Scientist: The target is a Gat family PTS system IIB component from Anaerolineae.

Target sequence: MKAISRKVIRVLGVCGAGTVTSTMLAMRVEEVLEEEGIRCRIDEIRPTQVHSTLDTAPVDLIITSSPIPDVEKITVPVINGHPLLSGFGEAETIEEIRKTALKIIADYEAKQK

Starting minibinder: QSARELLKEVYKFFEMDDEPYNYEQYEIYSKKNGGKITLDDYIYGFVRNMLRLYYRYLLYLKSPRGRRFRRRRRQ

A model of the two together, with the target as the first chain:
């Protein structure tokens, strides 16, 4: 699989369920991004850890399968990833992830000039 | 076995504790798709897809990529 950019997209995979479900979400996100040739690093965290993580680490994208407290205060893209687990609305969700990730890369590449 | 009873078993198996969120996700999907599927159909589909993904997850853990993922987590 060829990568379309040197940029590694920093993703938070947010899940309030057990470890298996959390990893299943991350696995699905990695599959979507890899199919597009997009390099990523995904950290699996719980909804209550989102804001503190954003204060201490660079994050480009959030994919969540659970409600996030005070989500309206978050300035990076937040995508509902529950359809990746349920299958209902999966195609639209994959496209949203794809479009969002491509824009992140485009913005990064523009800044590297 | 009713759809709701099956959902509870799946929630227990996957250590999920957000059953109301699952129903909320059904309402979102149903609204966008003109109410063409019932809650029961959604639940059965969800359960089937979670089990399918669980099988893929087990295969992932054995793959070179999954082995690298587990190696990083040990630190």
């Amino acid at each position: 699989m060829k990568a379309i950019s040197r940029k590694v997209i920093r993703v938070l995979g947010v899940c309030g369920a057990g470890t298996v479900t959390s990893t299943m979400l991350a696995m699905r996100v990695e599959e979507v991004l890899e199919e597009e040739g997009i390099r990523c690093r995904i950290d699996e965290i719980r909804p209550t850890q989102v804001h503190s993580t954003l204060d201490t680490a660079p994050v480009d994208l959030i994919i969540t399968s659970s409600p996030i407290p005070d989500v309206e205060k978050i300035t990076v893209p937040v995508i509902n990833g529950h359809p990746l687990l349920s299958g209902f609305g999966e195609a639209e969700t994959i496209e949203e992830i794809r479009k969002t990730a491509l824009k992140i890369i485009a913005d990064y590449e523009a800044k590297q000039k | 076995q009713s759809a709701r009873e099956l959902l509870k078993e799946v929630y227990k198996f996957f250590e999920m504790d957000d059953e109301p969120y699952n129903y909320e996700q059904y309402e979102i999907y149903s609204k966008k798709n003109g109410g063409k599927i019932t809650l029961d159909d959604y639940i059965y589909g969800f359960v089937r897809n979670m089990l399918r993904l669980y099988y893929r997850y087990l295969l992932y853990l054995k793959s070179p990529r999954g082995r690298r993922f587990r190696r990083r987590r040990r630190q």

Colleague: All structures and effects here are computed rather than measured, with each effect reflecting how a model rates the interface it predicts.

Scientist: What does Tyr21Met+Gln25Thr do in the binder's second helix?

Colleague: Predicted affinity is lower. Tyr21 lies against the target's Ser65, Ser66, Pro67 and His82, and methionine keeps the first three but trades His82 for Asn80. Gln25 hydrogen-bonds to the target's Asn80 and rests on His82, whereas the shorter threonine loses that bond and only grazes His82 and Ser86. The looser hold on His82 may matter, but neither swap can be blamed alone.

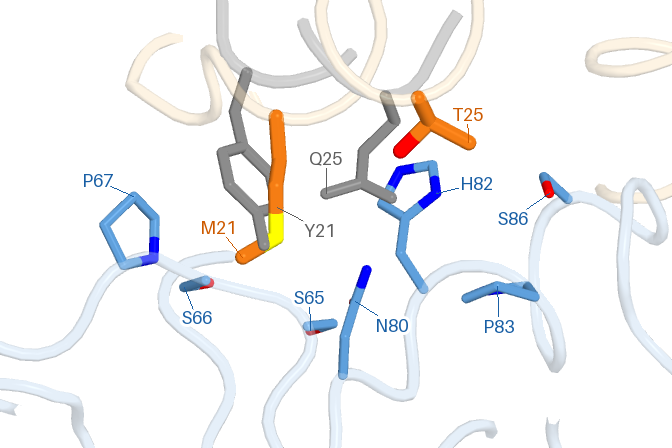
Tyr21Met+Gln25Thr near the target's Pro67, Asn80 and His82, with old side chains gray, new ones orange and target residues blue. Here and below, any dashes link polar atoms that lie close in one sampled model; the text follows the consensus of the predictions, so the two can differ.

Scientist: And Phe14Ser, in the first helix?

Colleague: Computed binding goes down. Phe14 covers the target's Val20 and Met24, while serine makes no lasting contact. A small polar group presumably leaves that hydrophobic patch exposed, and the contacts gained elsewhere do not compensate.

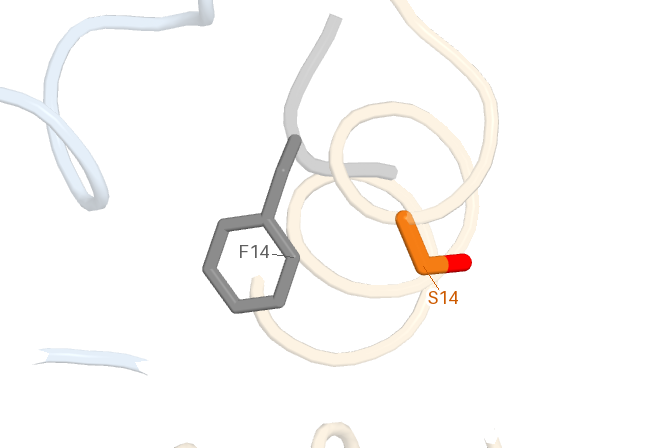
Phe14Ser, with the old binder laid onto the new pose and no target residue close enough to draw.

Scientist: How does Phe69Tyr fare in the fourth helix?

Colleague: It is expected to enhance affinity. Phenylalanine sits against the target's Thr23 and Glu44. Tyrosine gives up Thr23 but stays on Glu44 and adds a hydrogen bond to it, and the binder's Arg73 now presses against that glutamate too. A hydroxyl probably suits an acidic neighbor better than a bare ring does. This mutant becomes the working design.

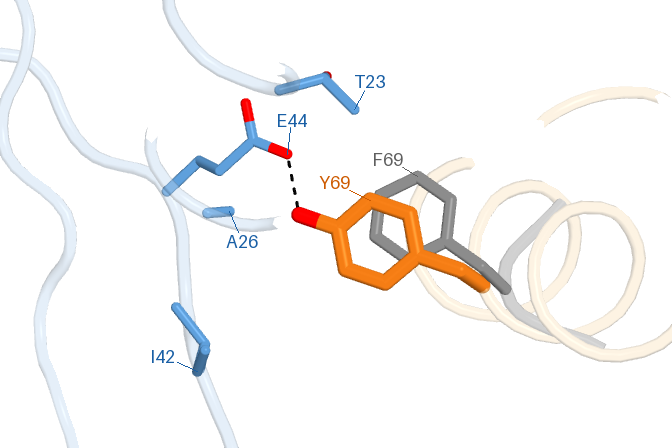
Phe69Tyr with the target's Thr23, Ala26, Ile42 and Glu44.

Scientist: What about Gly45Asn, in the third helix?

Colleague: The predicted effect is negative. Glycine only brushes the target's Ser86 and Phe88, and asparagine leans on Phe88, so the added contact does not explain the loss. Perhaps a polar amide is a poor fit so close to that ring.

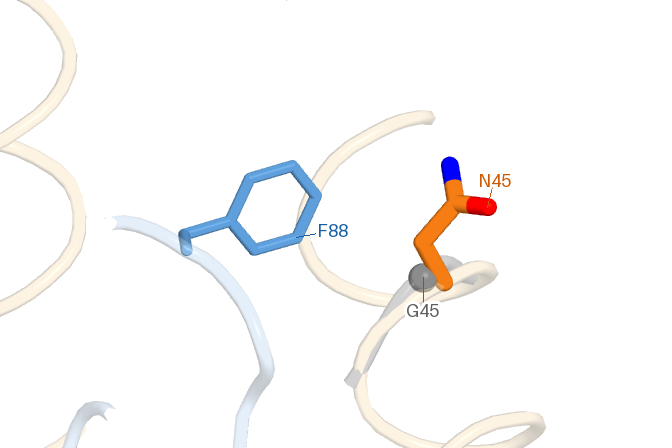
Gly45Asn beside the target's Phe88.

Scientist: And Met50Pro, further along that helix?

Colleague: It is predicted to be severely damaging, and the mutant cannot be placed on the target with confidence. Met50 nestles against the target's Met24 and Leu85. Proline lacks that hydrophobic reach and also tends to break helices, so both the contact and the helix may suffer.

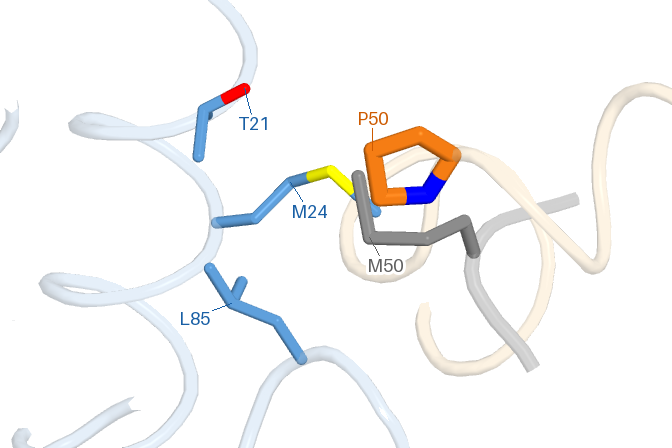
Met50Pro with the target's Thr21, Met24 and Leu85.

Scientist: What happens with Asp17Ser, in the loop after the first helix?

Colleague: It is predicted to be tolerated, with essentially no change. Both side chains merely skim the target's Gly16. Nearby, the binder's Phe14 gains backbone hydrogen bonds to the target's Gly18 and Thr21, without evident benefit. The working design keeps its aspartate.

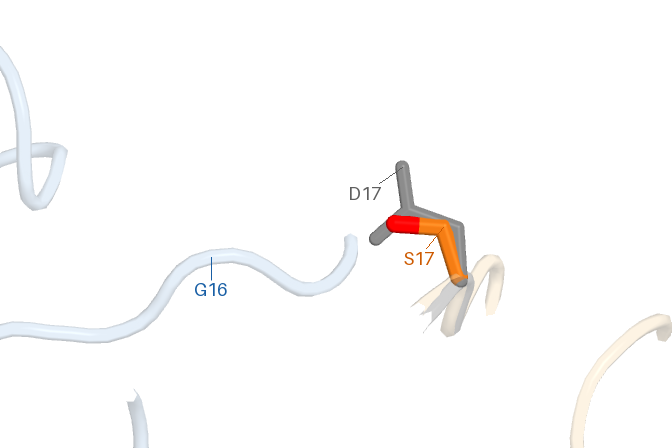
Asp17Ser next to the target's Gly16.

Scientist: How about Asn49Asp, in the third helix?

Colleague: That is expected to reduce affinity. Asn49 rests on the target's Ser86 and hydrogen-bonds to the backbone of Leu85. Aspartate keeps Ser86 but bonds to the backbone of Gly87 instead. An amide can donate a hydrogen bond to a backbone carbonyl and a carboxylate cannot, which may be why the similar shape is not enough.

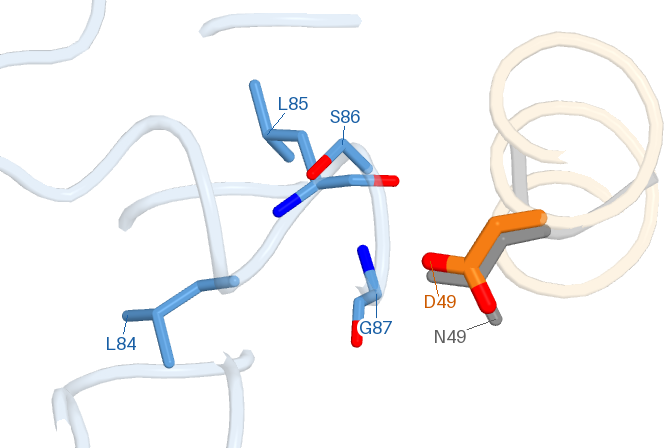
Asn49Asp with the target's Leu84, Leu85, Ser86 and Gly87.

Scientist: What does Arg65Tyr do in the fourth helix?

Colleague: Predicted affinity comes out lower. The arginine lies along the target's Glu30 and forms a salt bridge with Glu34. Tyrosine manages only a hydrogen bond to Glu34, and the binder's Tyr69 loses its packing against the target's Glu44. These two glutamates on the target helix seem to prefer a positive partner.

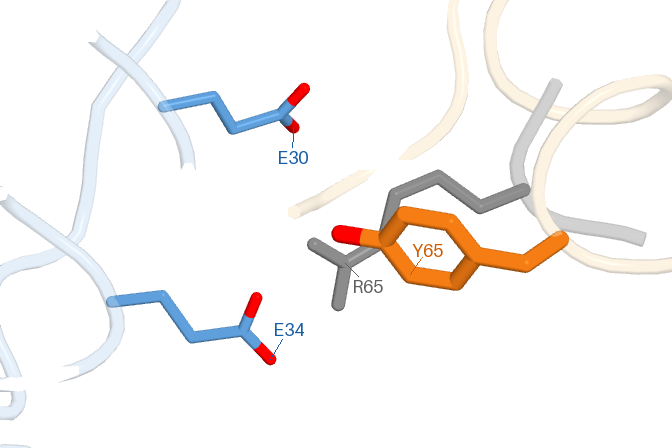
Arg65Tyr facing the target's Glu30 and Glu34.

Scientist: And Tyr54Glu, in the third helix?

Colleague: Computed binding goes down sharply. Tyr54 sits on the target's Val20, while glutamate loses that contact and hardly reaches Met24. The binder's Met16 also comes away from the target's Ala17. Replacing a broad ring with a charge beside this hydrophobic patch is the likely cost.

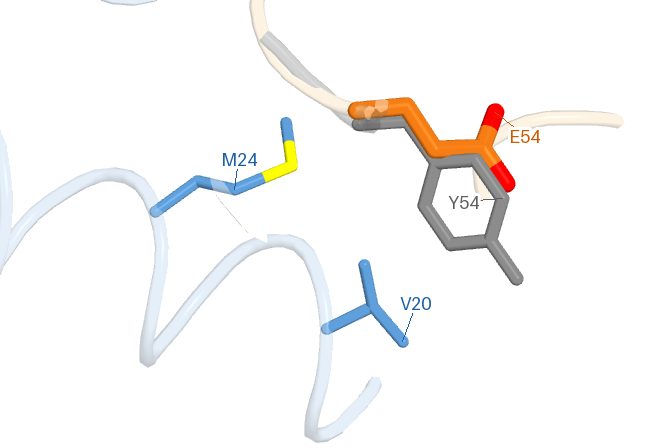
Tyr54Glu near the target's Val20 and Met24.

Scientist: What is the effect of Phe14Tyr?

Colleague: The predicted effect is negative. Tyrosine covers the target's Val20 and Met24 just as phenylalanine does, so the local contacts give no explanation. Farther off, a few contacts appear, but the target's Glu44 loses its hydrogen bond with the binder's Tyr69 and its salt bridge with Arg73. The extra hydroxyl may shift how the whole binder sits.

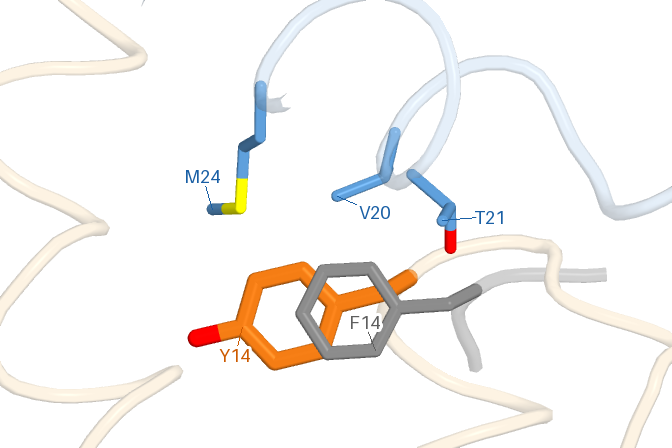
Phe14Tyr with the target's Val20, Thr21 and Met24.

Scientist: How does Phe46Lys fare in the third helix?

Colleague: It is expected to reduce affinity. Phe46 lies against the target's His82 and Ser86. Lysine keeps Ser86 and hydrogen-bonds to His82, but the binder's Glu15 and Met16 lose their contacts with the target's Gly18 and Ala17. A flexible, charged chain probably fills this spot less well than a flat ring.

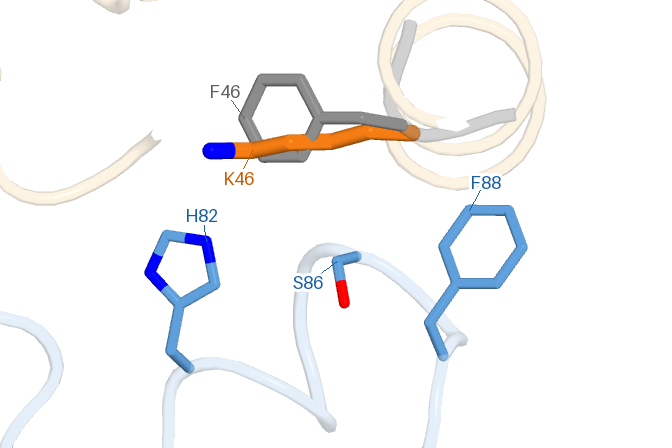
Phe46Lys with the target's His82, Ser86 and Phe88.

Scientist: And Tyr42Ser, one turn earlier?

Colleague: Predicted affinity is far lower, and no reliable binding arrangement emerges. Tyr42 meets the target's Phe88, as do the binder's Tyr29 and Ile37. Serine is presumably too small to complete that cluster, and losing the ring might also loosen the binder's own fold.

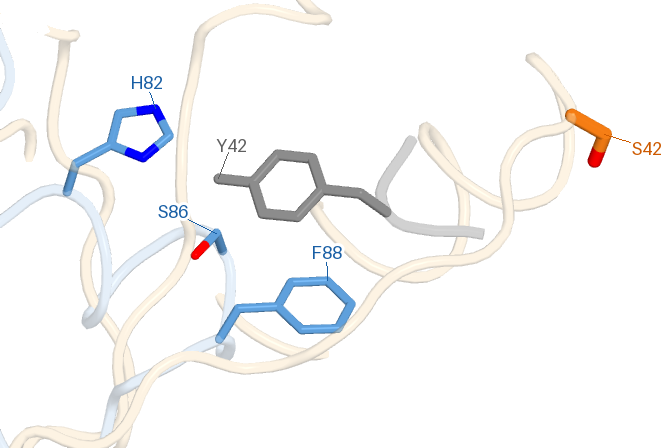
Tyr42Ser laid onto the earlier design's pose, with the target's His82, Ser86 and Phe88.

Scientist: What about Met50Glu?

Colleague: The predicted effect is strongly negative, and the binder's placement is again uncertain. Glutamate is comfortable in helices, but it would bring a charge to where methionine meets the target's Met24 and Leu85. Taken with the proline result, this suggests that the hydrophobic side chain itself matters.

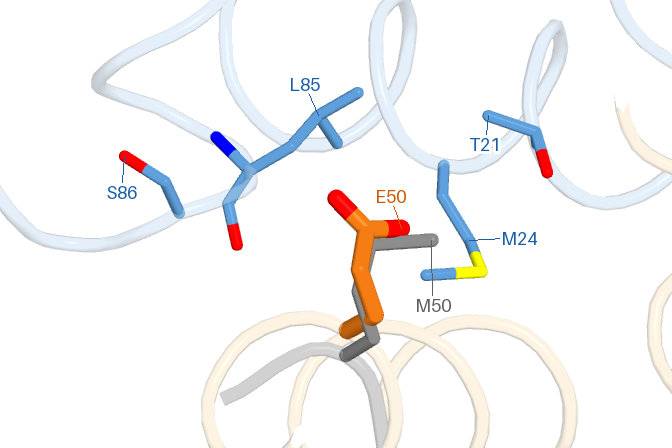
Met50Glu laid onto the earlier design's pose, with the target's Thr21, Met24, Leu85 and Ser86.

Scientist: And Phe14His?

Colleague: Computed binding goes down. Histidine stays on the target's Met24 and gains hydrogen bonds, through its backbone to Gly18 and Thr21 and through its side chain to Thr21, but it lets go of Val20. Serine, tyrosine and histidine are all more polar than phenylalanine and all fall short, so a purely nonpolar ring seems to suit this site.

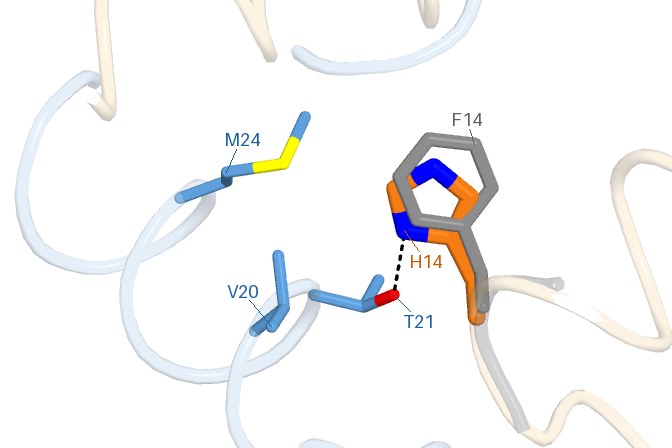
Phe14His with the target's Val20, Thr21 and Met24.

Scientist: What does Arg70Leu+Arg73Lys do in the fourth helix?

Colleague: Predicted affinity is higher. Neither arginine nor leucine at position 70 holds a stable contact with the target. Lys73 keeps the arginine's packing and salt bridge with the target's Glu44 and adds a hydrogen bond to Thr23. That bond is a plausible contributor, but leucine could also act through the binder's own structure, so the credit stays with the pair. Both swaps join the working design.

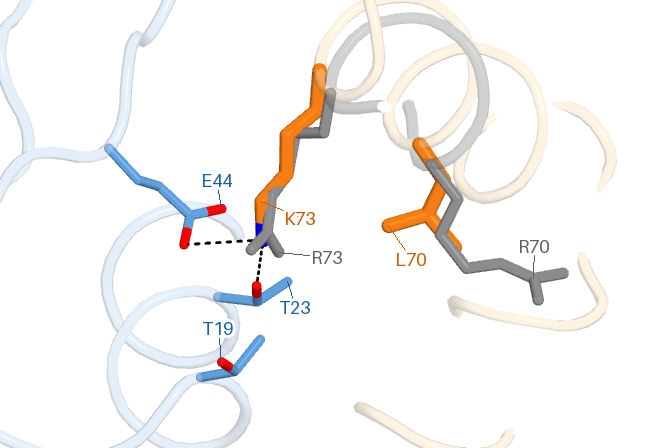
Arg70Leu+Arg73Lys with the target's Thr19, Thr23 and Glu44.

Scientist: And Asn22Phe, in the second helix?

Colleague: It is predicted to be advantageous, and it enters the working design. Asparagine and phenylalanine both make only glancing contact with the target's His82, so the contacts do not account for the gain. Phenylalanine may support the helix better, but that is conjecture.

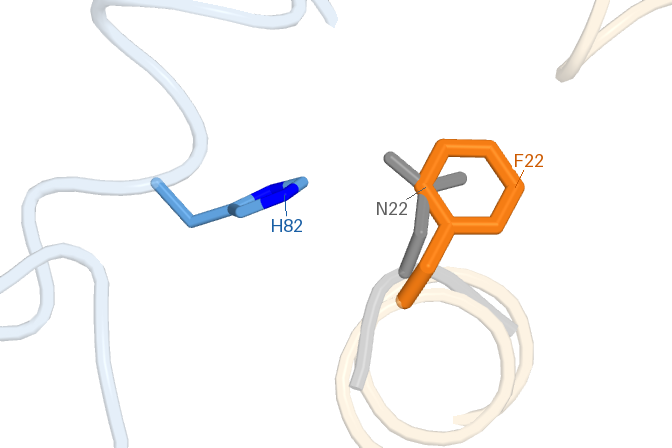
Asn22Phe beside the target's His82.

Scientist: Which design is best overall?

Colleague: The one carrying Asn22Phe+Phe69Tyr+Arg70Leu+Arg73Lys. Its predicted affinity is far higher than the starting binder's, and its interface is modelled with confidence.

Final minibinder: QSARELLKEVYKFFEMDDEPYFYEQYEIYSKKNGGKITLDDYIYGFVRNMLRLYYRYLLYLKSPRGRRYLRRKRQ

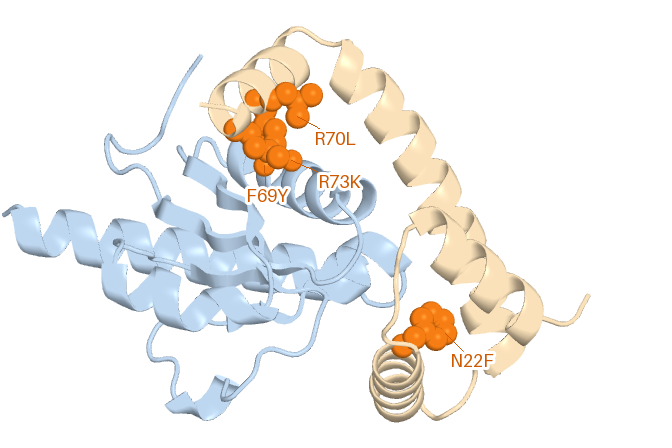
The final complex, with the target pale blue, the binder pale orange and side chains that differ from the start shown as orange spheres.

Scientist: So what does this target want from a binder?

Colleague: The predictions favor large hydrophobic or aromatic side chains over two patches. The target's Val20, Met24 and Leu85 are covered by the binder's Phe14, Met50 and Tyr54, along with Leu53 and Tyr57, which no swap tests. The target's His82, Ser86 and Phe88 take the rings of the binder's Tyr42 and Phe46. The largest predicted losses come from swaps at binder positions 42, 50 and 54.

Around these patches, the predictions favor well-matched polar groups. The binder's Asn49 offers an amide to the backbone of the target's Leu85, and its Tyr21 and Gln25 do better as a pair near the target's His82 and Asn80 than methionine and threonine. The target's acidic side suits positive charges and hydrogen-bond donors, with the binder's Arg65 at Glu34 and its Tyr69 and Lys73 at Glu44. In the final model, the binder's Arg72 also pairs with the target's Asp43. Phe22 and Leu70 belong to the favored binder too, though their contacts do not show why.

The predictions argue against shrinking the hydrophobic side chains or making them polar or charged, against proline at binder position 50, and against replacing Gly45 with asparagine or removing the charge of Arg65. A new hydrogen bond looks most useful when it adds to existing packing or a salt bridge, and tends not to pay when it replaces one.